Target, the PTS sugar transporter subunit IIA from Calditrichota (possibly one domain of it): MRLTDVLKKELVDISLKGTTRDNCIKELISKLKSAEGIKNSNSIFDAVLEREKIMTTGVGNGIAIPHCKHTDSPKFSVCLGINSDGVDFQSIDKKPVNIIFLLVGPENNPGLHIKLLSRISRLMSNEELRGQLLACKSAEEAFNFIQEEENYFFEID
Starting binder, a nanobody of 124 residues: QVQLVESGGGLVQTGDSLRLSCAASGRTFSRLSMGWFRQAPGKERELVAAIFGFSGKAYYADFAKGRFTISRDNAKNMLYLRMSSLKPEDTAVYYCAAVETGLIDADPELIEYWGQGTQVTVSS

Co-folded model of the target and the binder:
Amino acid sequence: MRLTDVLKKELVDISLKGTTRDNCIKELISKLKSAEGIKNSNSIFDAVLEREKIMTTGVGNGIAIPHCKHTDSPKFSVCLGINSDGVDFQSIDKKPVNIIFLLVGPENNPGLHIKLLSRISRLMSNEELRGQLLACKSAEEAFNFIQEEENYFFEID
Amino acid sequence: QVQLVESGGGLVQTGDSLRLSCAASGRTFSRLSMGWFRQAPGKERELVAAIFGFSGKAYYADFAKGRFTISRDNAKNMLYLRMSSLKPEDTAVYYCAAVETGLIDADPELIEYWGQGTQVTVSS
Repeated sequence: MRLTDVLKKELVDISLKGTTRDNCIKELISKLKSAEGIKNSNSIFDAVLEREKIMTTGVGNGIAIPHCKHTDSPKFSVCLGINSDGVDFQSIDKKPVNIIFLLVGPENNPGLHIKLLSRISRLMSNEELRGQLLACKSAEEAFNFIQEEENYFFEID
Repeated sequence: QVQLVESGGGLVQTGDSLRLSCAASGRTFSRLSMGWFRQAPGKERELVAAIFGFSGKAYYADFAKGRFTISRDNAKNMLYLRMSSLKPEDTAVYYCAAVETGLIDADPELIEYWGQGTQVTVSS
């Protein structure tokens, strides 16, 4: 399973409007609800915030990966949000976050959860890709940059 | 495959210091996000401190802030936890943990590699 099998064009927002961490996460969960038909989105939102309170997912270099396992998410879903102004995630490097990947999935498949987190992290280690995402003019363009980078590094298999 | 071996645990008194070590073997040590978890008797395994492979920065649980210092030596493939001002409630088995992601998680189910654990006992 590739990241771009669960991150779809409909799950990309290149212009998040929230000015706080919680509002940006809420926007992404709303996008997930609309695109995937998740019924209990408030419970998922609470779980993501609960996880974030334990330890920031603002891992540095403008990246955050808010996530949770939840029984009301029977399959894995990934949303990508971009906020050019930056949002305070209380990141480990104490810098604002511009690129947010929301990952939600079932409780009974932690192995795939780990693999998706790893793929997001690997892609986001590429400074050039981060710059391309920040400069995108459409959700389709952002999705295409991610898909092309993923195809480049994962084709050999 | 990554293998983790902890050492440096033992019996100490309240107020003492200890340094735990974790030797990592396998590939891509510098890409690992690594951390320490602990498990007290009858309690769940909990995150103590972590170093994120993505940023190289450290995270500390509230109970560890100001008392514990996590560090790593990429040349020696070693992770360390220096614990000072130890209290009886710090008594636990301490585990080295690692993931190949840039994000080490507080949820133990999202950890790929565990060491065998080393016992730290703090007497009053």

Both chains are numbered sequentially as shown, so the nanobody positions do not follow an antibody numbering scheme. Everything said here about structure and binding comes from computational prediction; nothing was measured at the bench.

The site on the target was a mixed surface. Its greasy part included Ile54, Met55, Val59, Ile63, Ile92, Pro110, Ile114 and Leu117, and its basic part included Arg51, Lys69, Lys115 and Arg122. In the starting model, CDR2 of the nanobody covered one side: its Phe52 lay against Met55, Val59 and Ile92, and its Phe54 reached from Val59 to Ser125. CDR3 supplied most of the rest. Its Leu103 met Thr57 and Val59, its Leu110 sat on Pro110, His113 and Ile114, and its acids faced the basic patch, with Asp105 paired to Arg51 and both Asp107 and Glu109 paired to Lys69. This starting design was the first lead.

The first candidate combined three CDR3 mutations, Leu103→Pro, Asp105→Ser and Glu112→Leu. Versus the current lead, its predicted binding was much weaker. Before the change, Leu103 touched Thr57 and Val59, Asp105 formed a salt bridge with Arg51 and a hydrogen bond to His67, and Glu112 lay against Ile114. The model no longer placed the altered complex reliably, so there were no new contacts to read. Serine has no charge with which to hold Arg51, which may have contributed, but the three mutations could not be separated. The lead was unchanged.

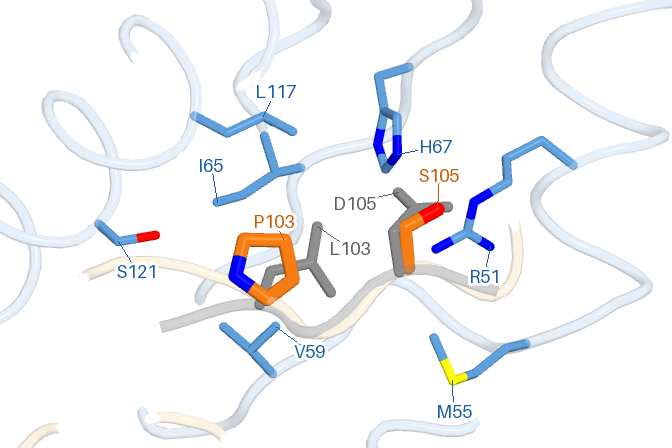
Close-up of Leu103→Pro and Asp105→Ser laid onto the earlier design's pose, with the old side chains in gray, the new ones in orange and target residues including Arg51, Val59 and His67 in blue. Each close-up shows one of several predicted models, with close polar atoms joined by dashes; some don't hold up in repeat predictions, and the text doesn't count them.

The next candidate carried Thr101→Val in CDR3. Our model estimated that this mutation did not appreciably change binding. Thr101 had rested on the target's Leu117 and Ser118; the valine rested on Ser118 and Ser121 instead. In CDR2, Phe54 lost its contacts with Gly60 and Asn61, and Ser55 lost its hydrogen bond to the backbone of Val59. Valine is close to threonine in size, which probably explains why the swap was tolerated. With no predicted gain, the starting design remained the lead.

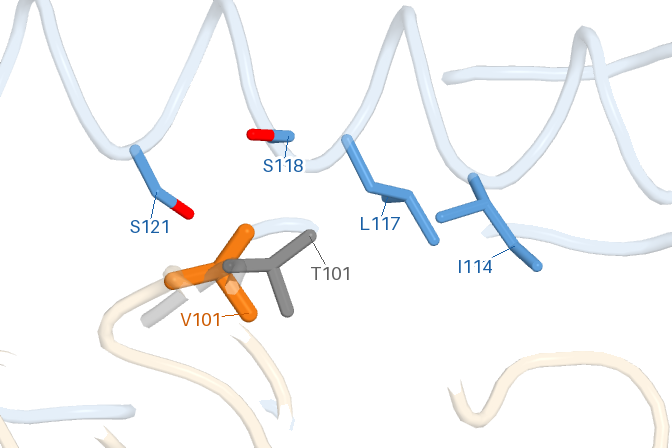
Close-up of Thr101→Val near the target's Ile114, Leu117, Ser118 and Ser121.

Then came Leu110→Gln, late in CDR3. On this prediction, the mutation would make binding much weaker. Leu110 had been packed against Pro110, His113 and Ile114 of the target, and with glutamine there the model lost confidence in the whole arrangement. A likely reason is that a polar amide is a poor replacement for a greasy side chain on a largely nonpolar surface. The leucine was kept.

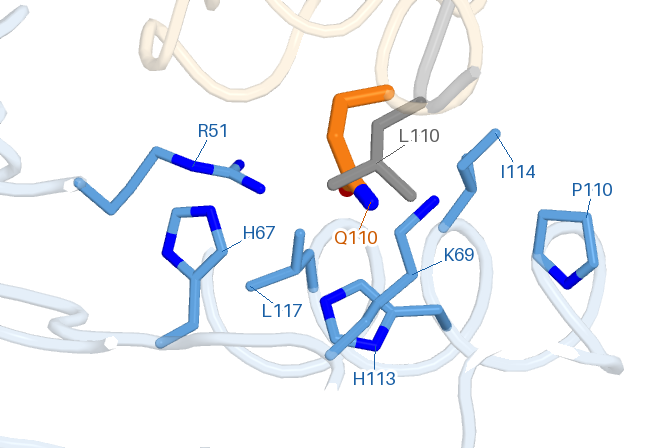
Close-up of Leu110→Gln near the target's Pro110, His113 and Ile114.

The same position was then given a charge, with Leu110→Lys. According to the structural model, this mutation greatly decreased binding to the target. The contacts at stake were again those with Pro110, His113 and Ile114, and again no dependable pose came back. Lysine is long enough to reach the surface, but its positive charge probably suits neither the greasy contacts nor the basic residues nearby. The lead stood.

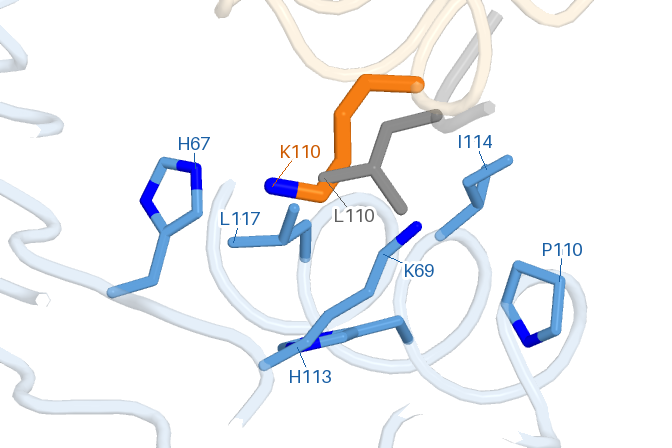
Close-up of Leu110→Lys near the target's Lys69, Pro110, His113 and Ile114.

Lysine was also tried at the other CDR3 leucine, as Leu103→Lys. It would seem that this mutation left predicted affinity for the target much lower. Leu103 had been in contact with Thr57 and Val59, and the model could not settle on a binding pose once it was replaced. The plausible inference is that a charged side chain gave up the nonpolar contact with Val59 and gained nothing in return. Leu103 stayed in the lead.

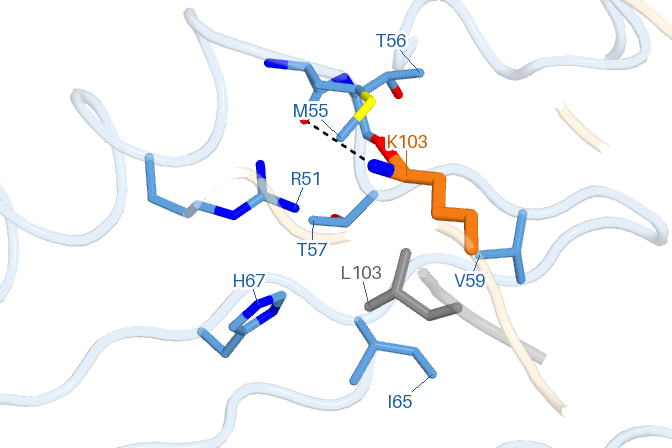
Close-up of Leu103→Lys near the target's Met55, Thr57 and Val59.

The following candidate changed a small CDR3 residue, Ala106→Pro. Versus the current lead, its predicted binding was stronger. Ala106 had made only marginal contact with Arg51, Ile54 and Met55, whereas the proline lay firmly against all three. Some contacts were lost elsewhere, including the hydrogen bond from the Gly102 backbone to Ser121 and the one from the Ser55 side chain to the backbone of Val59, while Phe54 gained Ser121. Proline's larger nonpolar surface probably helped to fill the space beside Ile54 and Met55. This candidate became the new lead, and Pro106 was carried forward.

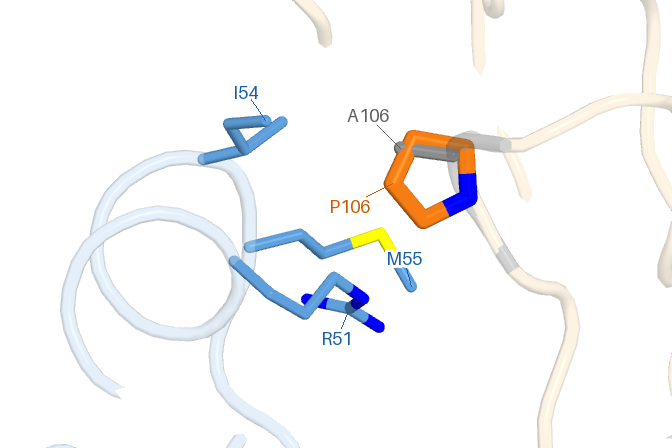
Close-up of Ala106→Pro near the target's Arg51, Ile54 and Met55.

Three CDR3 mutations were next made together: Thr101→Arg, Pro106→Tyr and Asp107→Trp. Our model estimated that the combination greatly diminished binding. The contacts did not thin out. Arg101 packed on Arg122, Tyr106 kept the contacts with Arg51, Ile54 and Met55, and Trp107 spread over Arg51, His67, Cys68 and Lys69. What disappeared was the salt bridge from Asp107 to Lys69, and what appeared was a pair of like charges, Arg101 beside Arg122. Those electrostatic changes may account for the result, although the share of each mutation is unknown. The lead was retained.

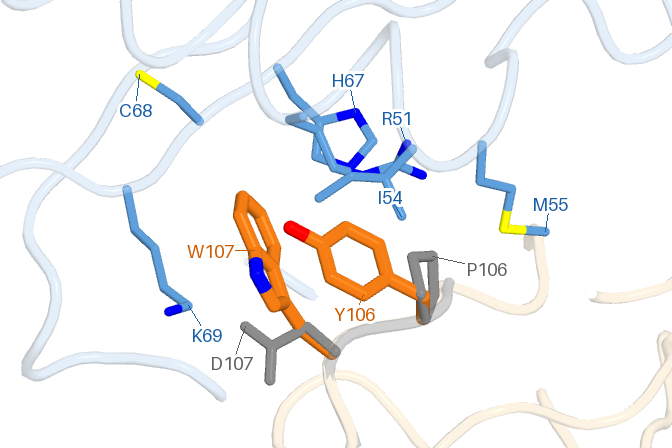
Close-up of Pro106→Tyr and Asp107→Trp near the target's Arg51, Met55, His67 and Lys69.

Leu110→Gln was then tested again, this time with Pro106 in place. On this prediction, the mutation would make binding much weaker. Here the model did show a pose: the glutamine touched His113 and formed a hydrogen bond to it, but the contact with Ile114 was gone. One polar bond evidently did not make up for what the leucine provided, probably because the nonpolar contact with Ile114 mattered more. Leu110 remained.

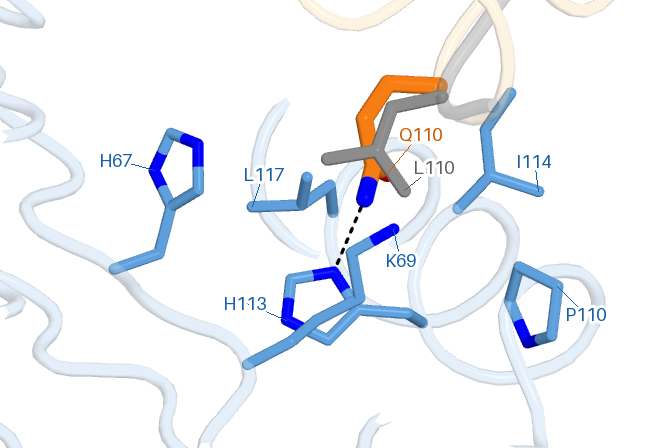
Close-up of Leu110→Gln, in the design carrying Pro106, near the target's His113 and Ile114.

Another triple candidate altered the far part of CDR3, with Asp107→Lys, Leu110→Asn and Glu112→Gly. According to the structural model, the set greatly decreased binding to the target. In the lead, Asp107 was paired with Lys69, Leu110 covered His113 and Ile114, and Glu112 touched Ile114. No trustworthy pose emerged for the variant. Placing a lysine where an acid had faced Lys69 would be expected to replace attraction with repulsion, but the other two changes could have been just as damaging. None was carried forward.

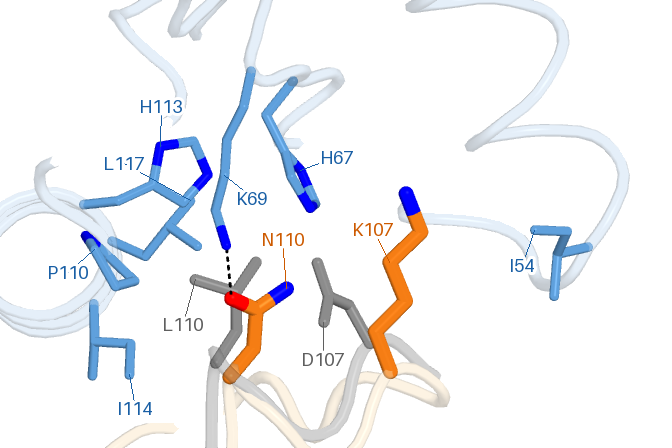
Close-up of Leu110→Asn and Asp107→Lys near the target's Lys69, His113 and Ile114.

The next candidate joined Ser55→Gly in CDR2 to Thr101→His and Pro106→Ser in CDR3. It would seem that these mutations together left predicted affinity for the target much lower. His101 actually gained contacts, with Leu117 and Ser118, plus a hydrogen bond from its backbone to Ser121. Ser106, however, only grazed the residues that Pro106 had covered, Gly55 made no lasting contact, and Phe54 lost Val59, Ser121 and Met124. The smaller, polar serine probably covered Ile54 and Met55 less well, but the blame cannot be assigned to one mutation. The lead did not change.

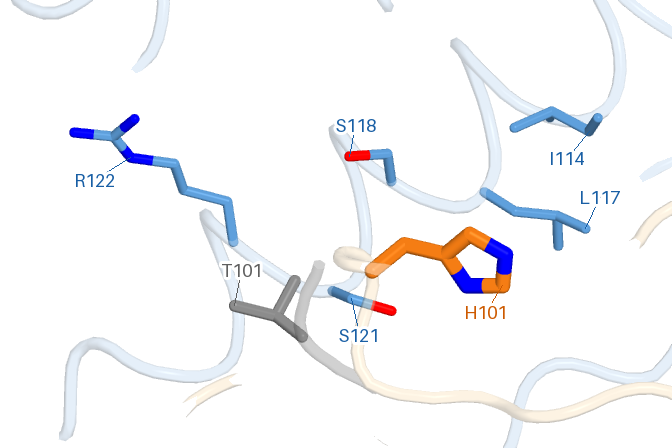
Close-up of Thr101→His near the target's Leu117, Ser118, Ser121 and Arg122.

Ile111→Lys followed, beside the critical stretch of CDR3. Versus the current lead, its predicted binding was weaker. Ile111 had made only slight contact with Ile114, and the lysine made no lasting contact at all, while Val99 of the nanobody picked up Ile114. So little contact was lost that the interface does not clearly explain the drop. Ile111 was kept.

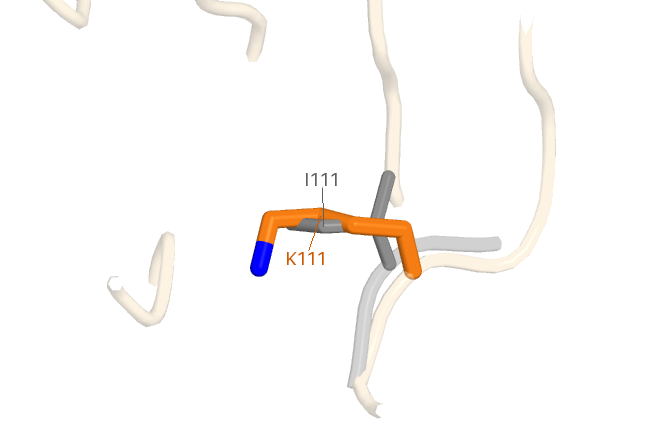
Close-up of Ile111→Lys, with no target residue close enough to be drawn.

The next candidate made a very small change in CDR3, Gly102→Ala. Our model estimated that this mutation boosted binding. Gly102 had only skimmed Val59 and Ser121. The alanine rested properly on Val59, and its backbone formed a hydrogen bond to Ser121; the neighboring Glu100 also gained a backbone hydrogen bond, to Ser118. The added methyl group probably supplied the nonpolar contact with Val59 that glycine could not. This candidate became the new lead, now with both Ala102 and Pro106.

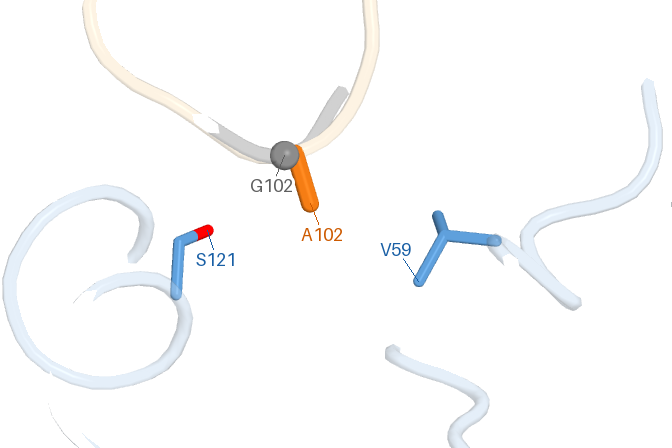
Close-up of Gly102→Ala near the target's Val59 and Ser121.

Leu110→Val tested a conservative change at a position already examined. On this prediction, the mutation would make binding weaker. The valine still touched His113 and Ile114 but no longer reached Pro110. It is just as nonpolar in kind, only shorter, so size is the likely reason. Leucine was retained.

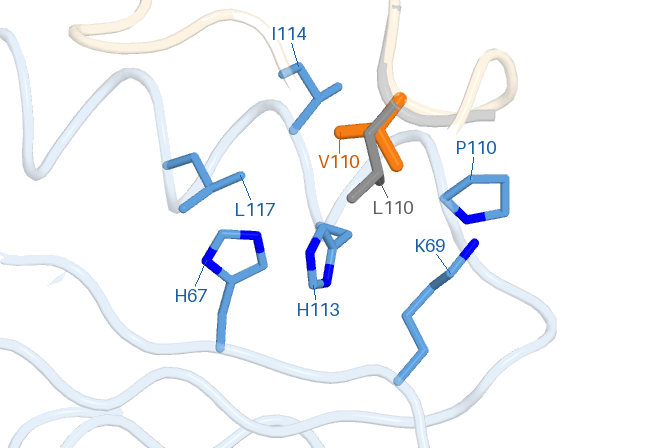
Close-up of Leu110→Val near the target's Pro110, His113 and Ile114.

Then three larger or longer side chains were introduced together: Phe52→Trp in CDR2, with Ile104→Met and Glu112→Trp in CDR3. According to the structural model, the combination increased binding to the target. Trp52 kept Met55, Val59 and Ile92 and added Thr56. Trp112 kept Ile114 and added Lys115, while Met104, like the isoleucine before it, only brushed Met55. The wider aromatic surfaces may explain the gain, but the three were never tested apart. All were carried into the new lead.

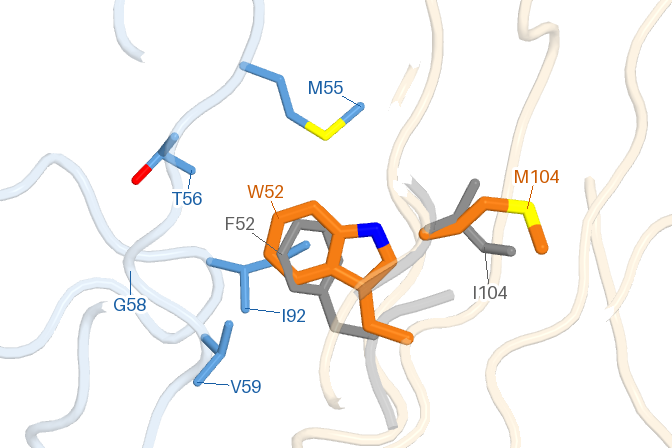
Close-up of Phe52→Trp and Ile104→Met near the target's Met55, Thr56, Val59 and Ile92.

Tyr59→Ala removed most of a CDR2 side chain. It would seem that this mutation left predicted affinity for the target about where it was. In the current lead, Tyr59 touched only Met55, and the alanine still did, although Pro106 lost its own contact with Met55. The tyrosine ring was apparently contributing little here. With no predicted advantage, the mutation was not adopted.

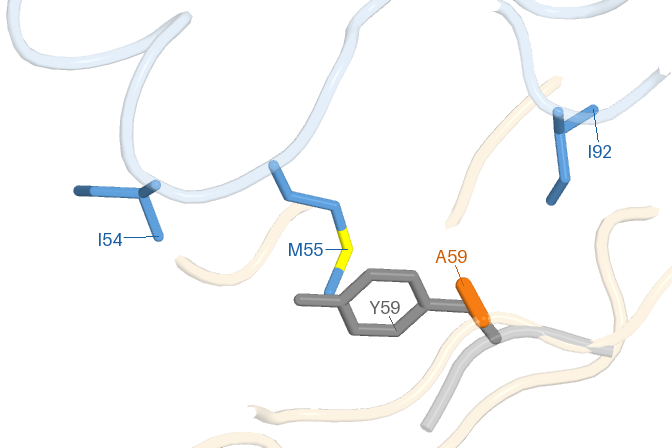
Close-up of Tyr59→Ala near the target's Ile54, Met55 and Ile92.

Phe54→Leu came next, also in CDR2. Versus the current lead, its predicted binding was equivalent. Phe54 had touched Val59, Gly60, Asn61, Ile63, Met124 and Ser125; the leucine held on to only Val59 and Ser125, and Tyr59 gained Ile92. Leucine is still nonpolar, which may be enough at this position, though so large a loss of contacts might have been expected to cost something. Phe54 stayed.

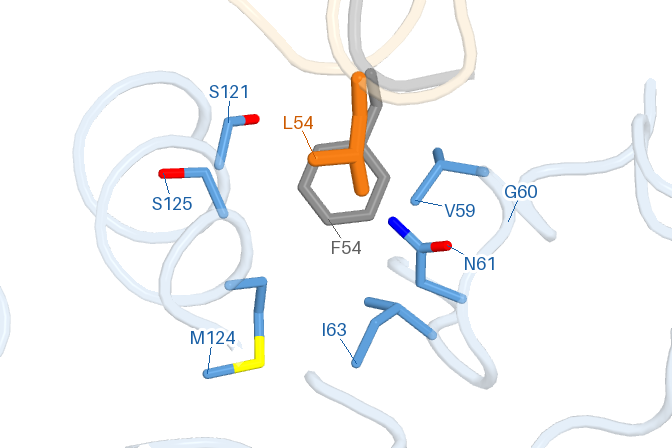
Close-up of Phe54→Leu near the target's Val59, Ile63, Met124 and Ser125.

Finally, Leu110→Lys was repeated in the improved design. Our model estimated that the mutation greatly diminished binding. This time the pose was readable: Lys110 touched His113 and Ile114 and formed a hydrogen bond to His67, but it lost Pro110 and put its positive charge near Arg51. Repulsion between those like charges is a reasonable explanation. The lead was left as it was.

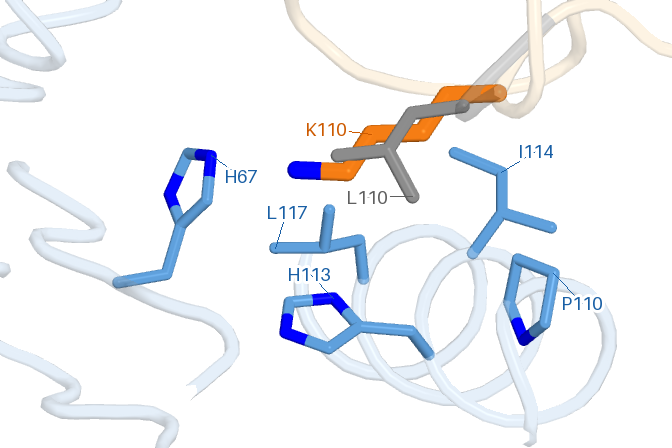
Close-up of Leu110→Lys, in the improved design, near the target's His67, Pro110, His113 and Ile114.

The best design overall was therefore the one carrying Phe52→Trp, Gly102→Ala, Ile104→Met, Ala106→Pro and Glu112→Trp, with predicted binding much stronger than that of the starting nanobody.

Final design: QVQLVESGGGLVQTGDSLRLSCAASGRTFSRLSMGWFRQAPGKERELVAAIWGFSGKAYYADFAKGRFTISRDNAKNMLYLRMSSLKPEDTAVYYCAAVETALMDPDPELIWYWGQGTQVTVSS

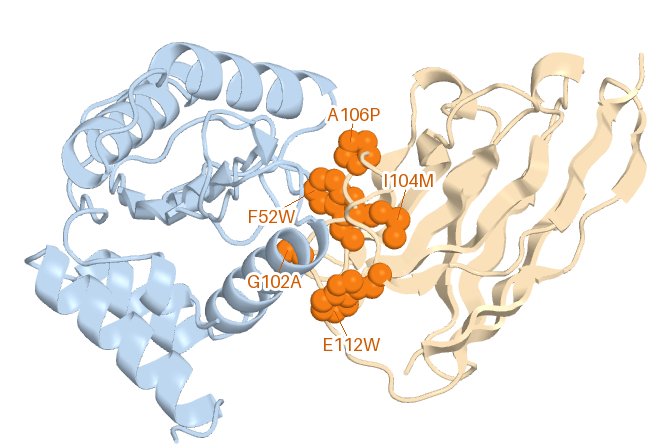
The whole final complex, with the target in pale blue, the binder in pale orange and the side chains that differ from the start as orange spheres.

For this target, the predictions favor a binder whose CDR3 combines well-fitted nonpolar side chains with acids. Position 110 gave the clearest lesson: it wants leucine, facing Pro110, His113 and Ile114. Valine was predicted to be weaker, and glutamine and lysine much weaker, even when they formed hydrogen bonds. Position 103 also favors leucine over lysine, against Val59. Small nonpolar additions paid off where there was room for them, with alanine at 102 and proline at 106. Tryptophan at 52 and 112 looks favorable too, but only as part of a set that included Met104.

Acids at 105, 107 and 109 suit Arg51 and Lys69 in the model. Replacing Asp105 or Asp107 went with large predicted losses, though always alongside other mutations, and Glu109 was never tested. Positions 54 and 59 in CDR2 appear more forgiving, since leucine and alanine, respectively, were predicted to do as well, and position 101 accepts valine as readily as threonine. What the predictions advise against is polar or positively charged side chains at 110, and lysine at 103 or 111. Added positive charge near Arg51, Lys69 or Arg122 also looks unwise, though only the case near Arg51 rests on a mutation tested alone.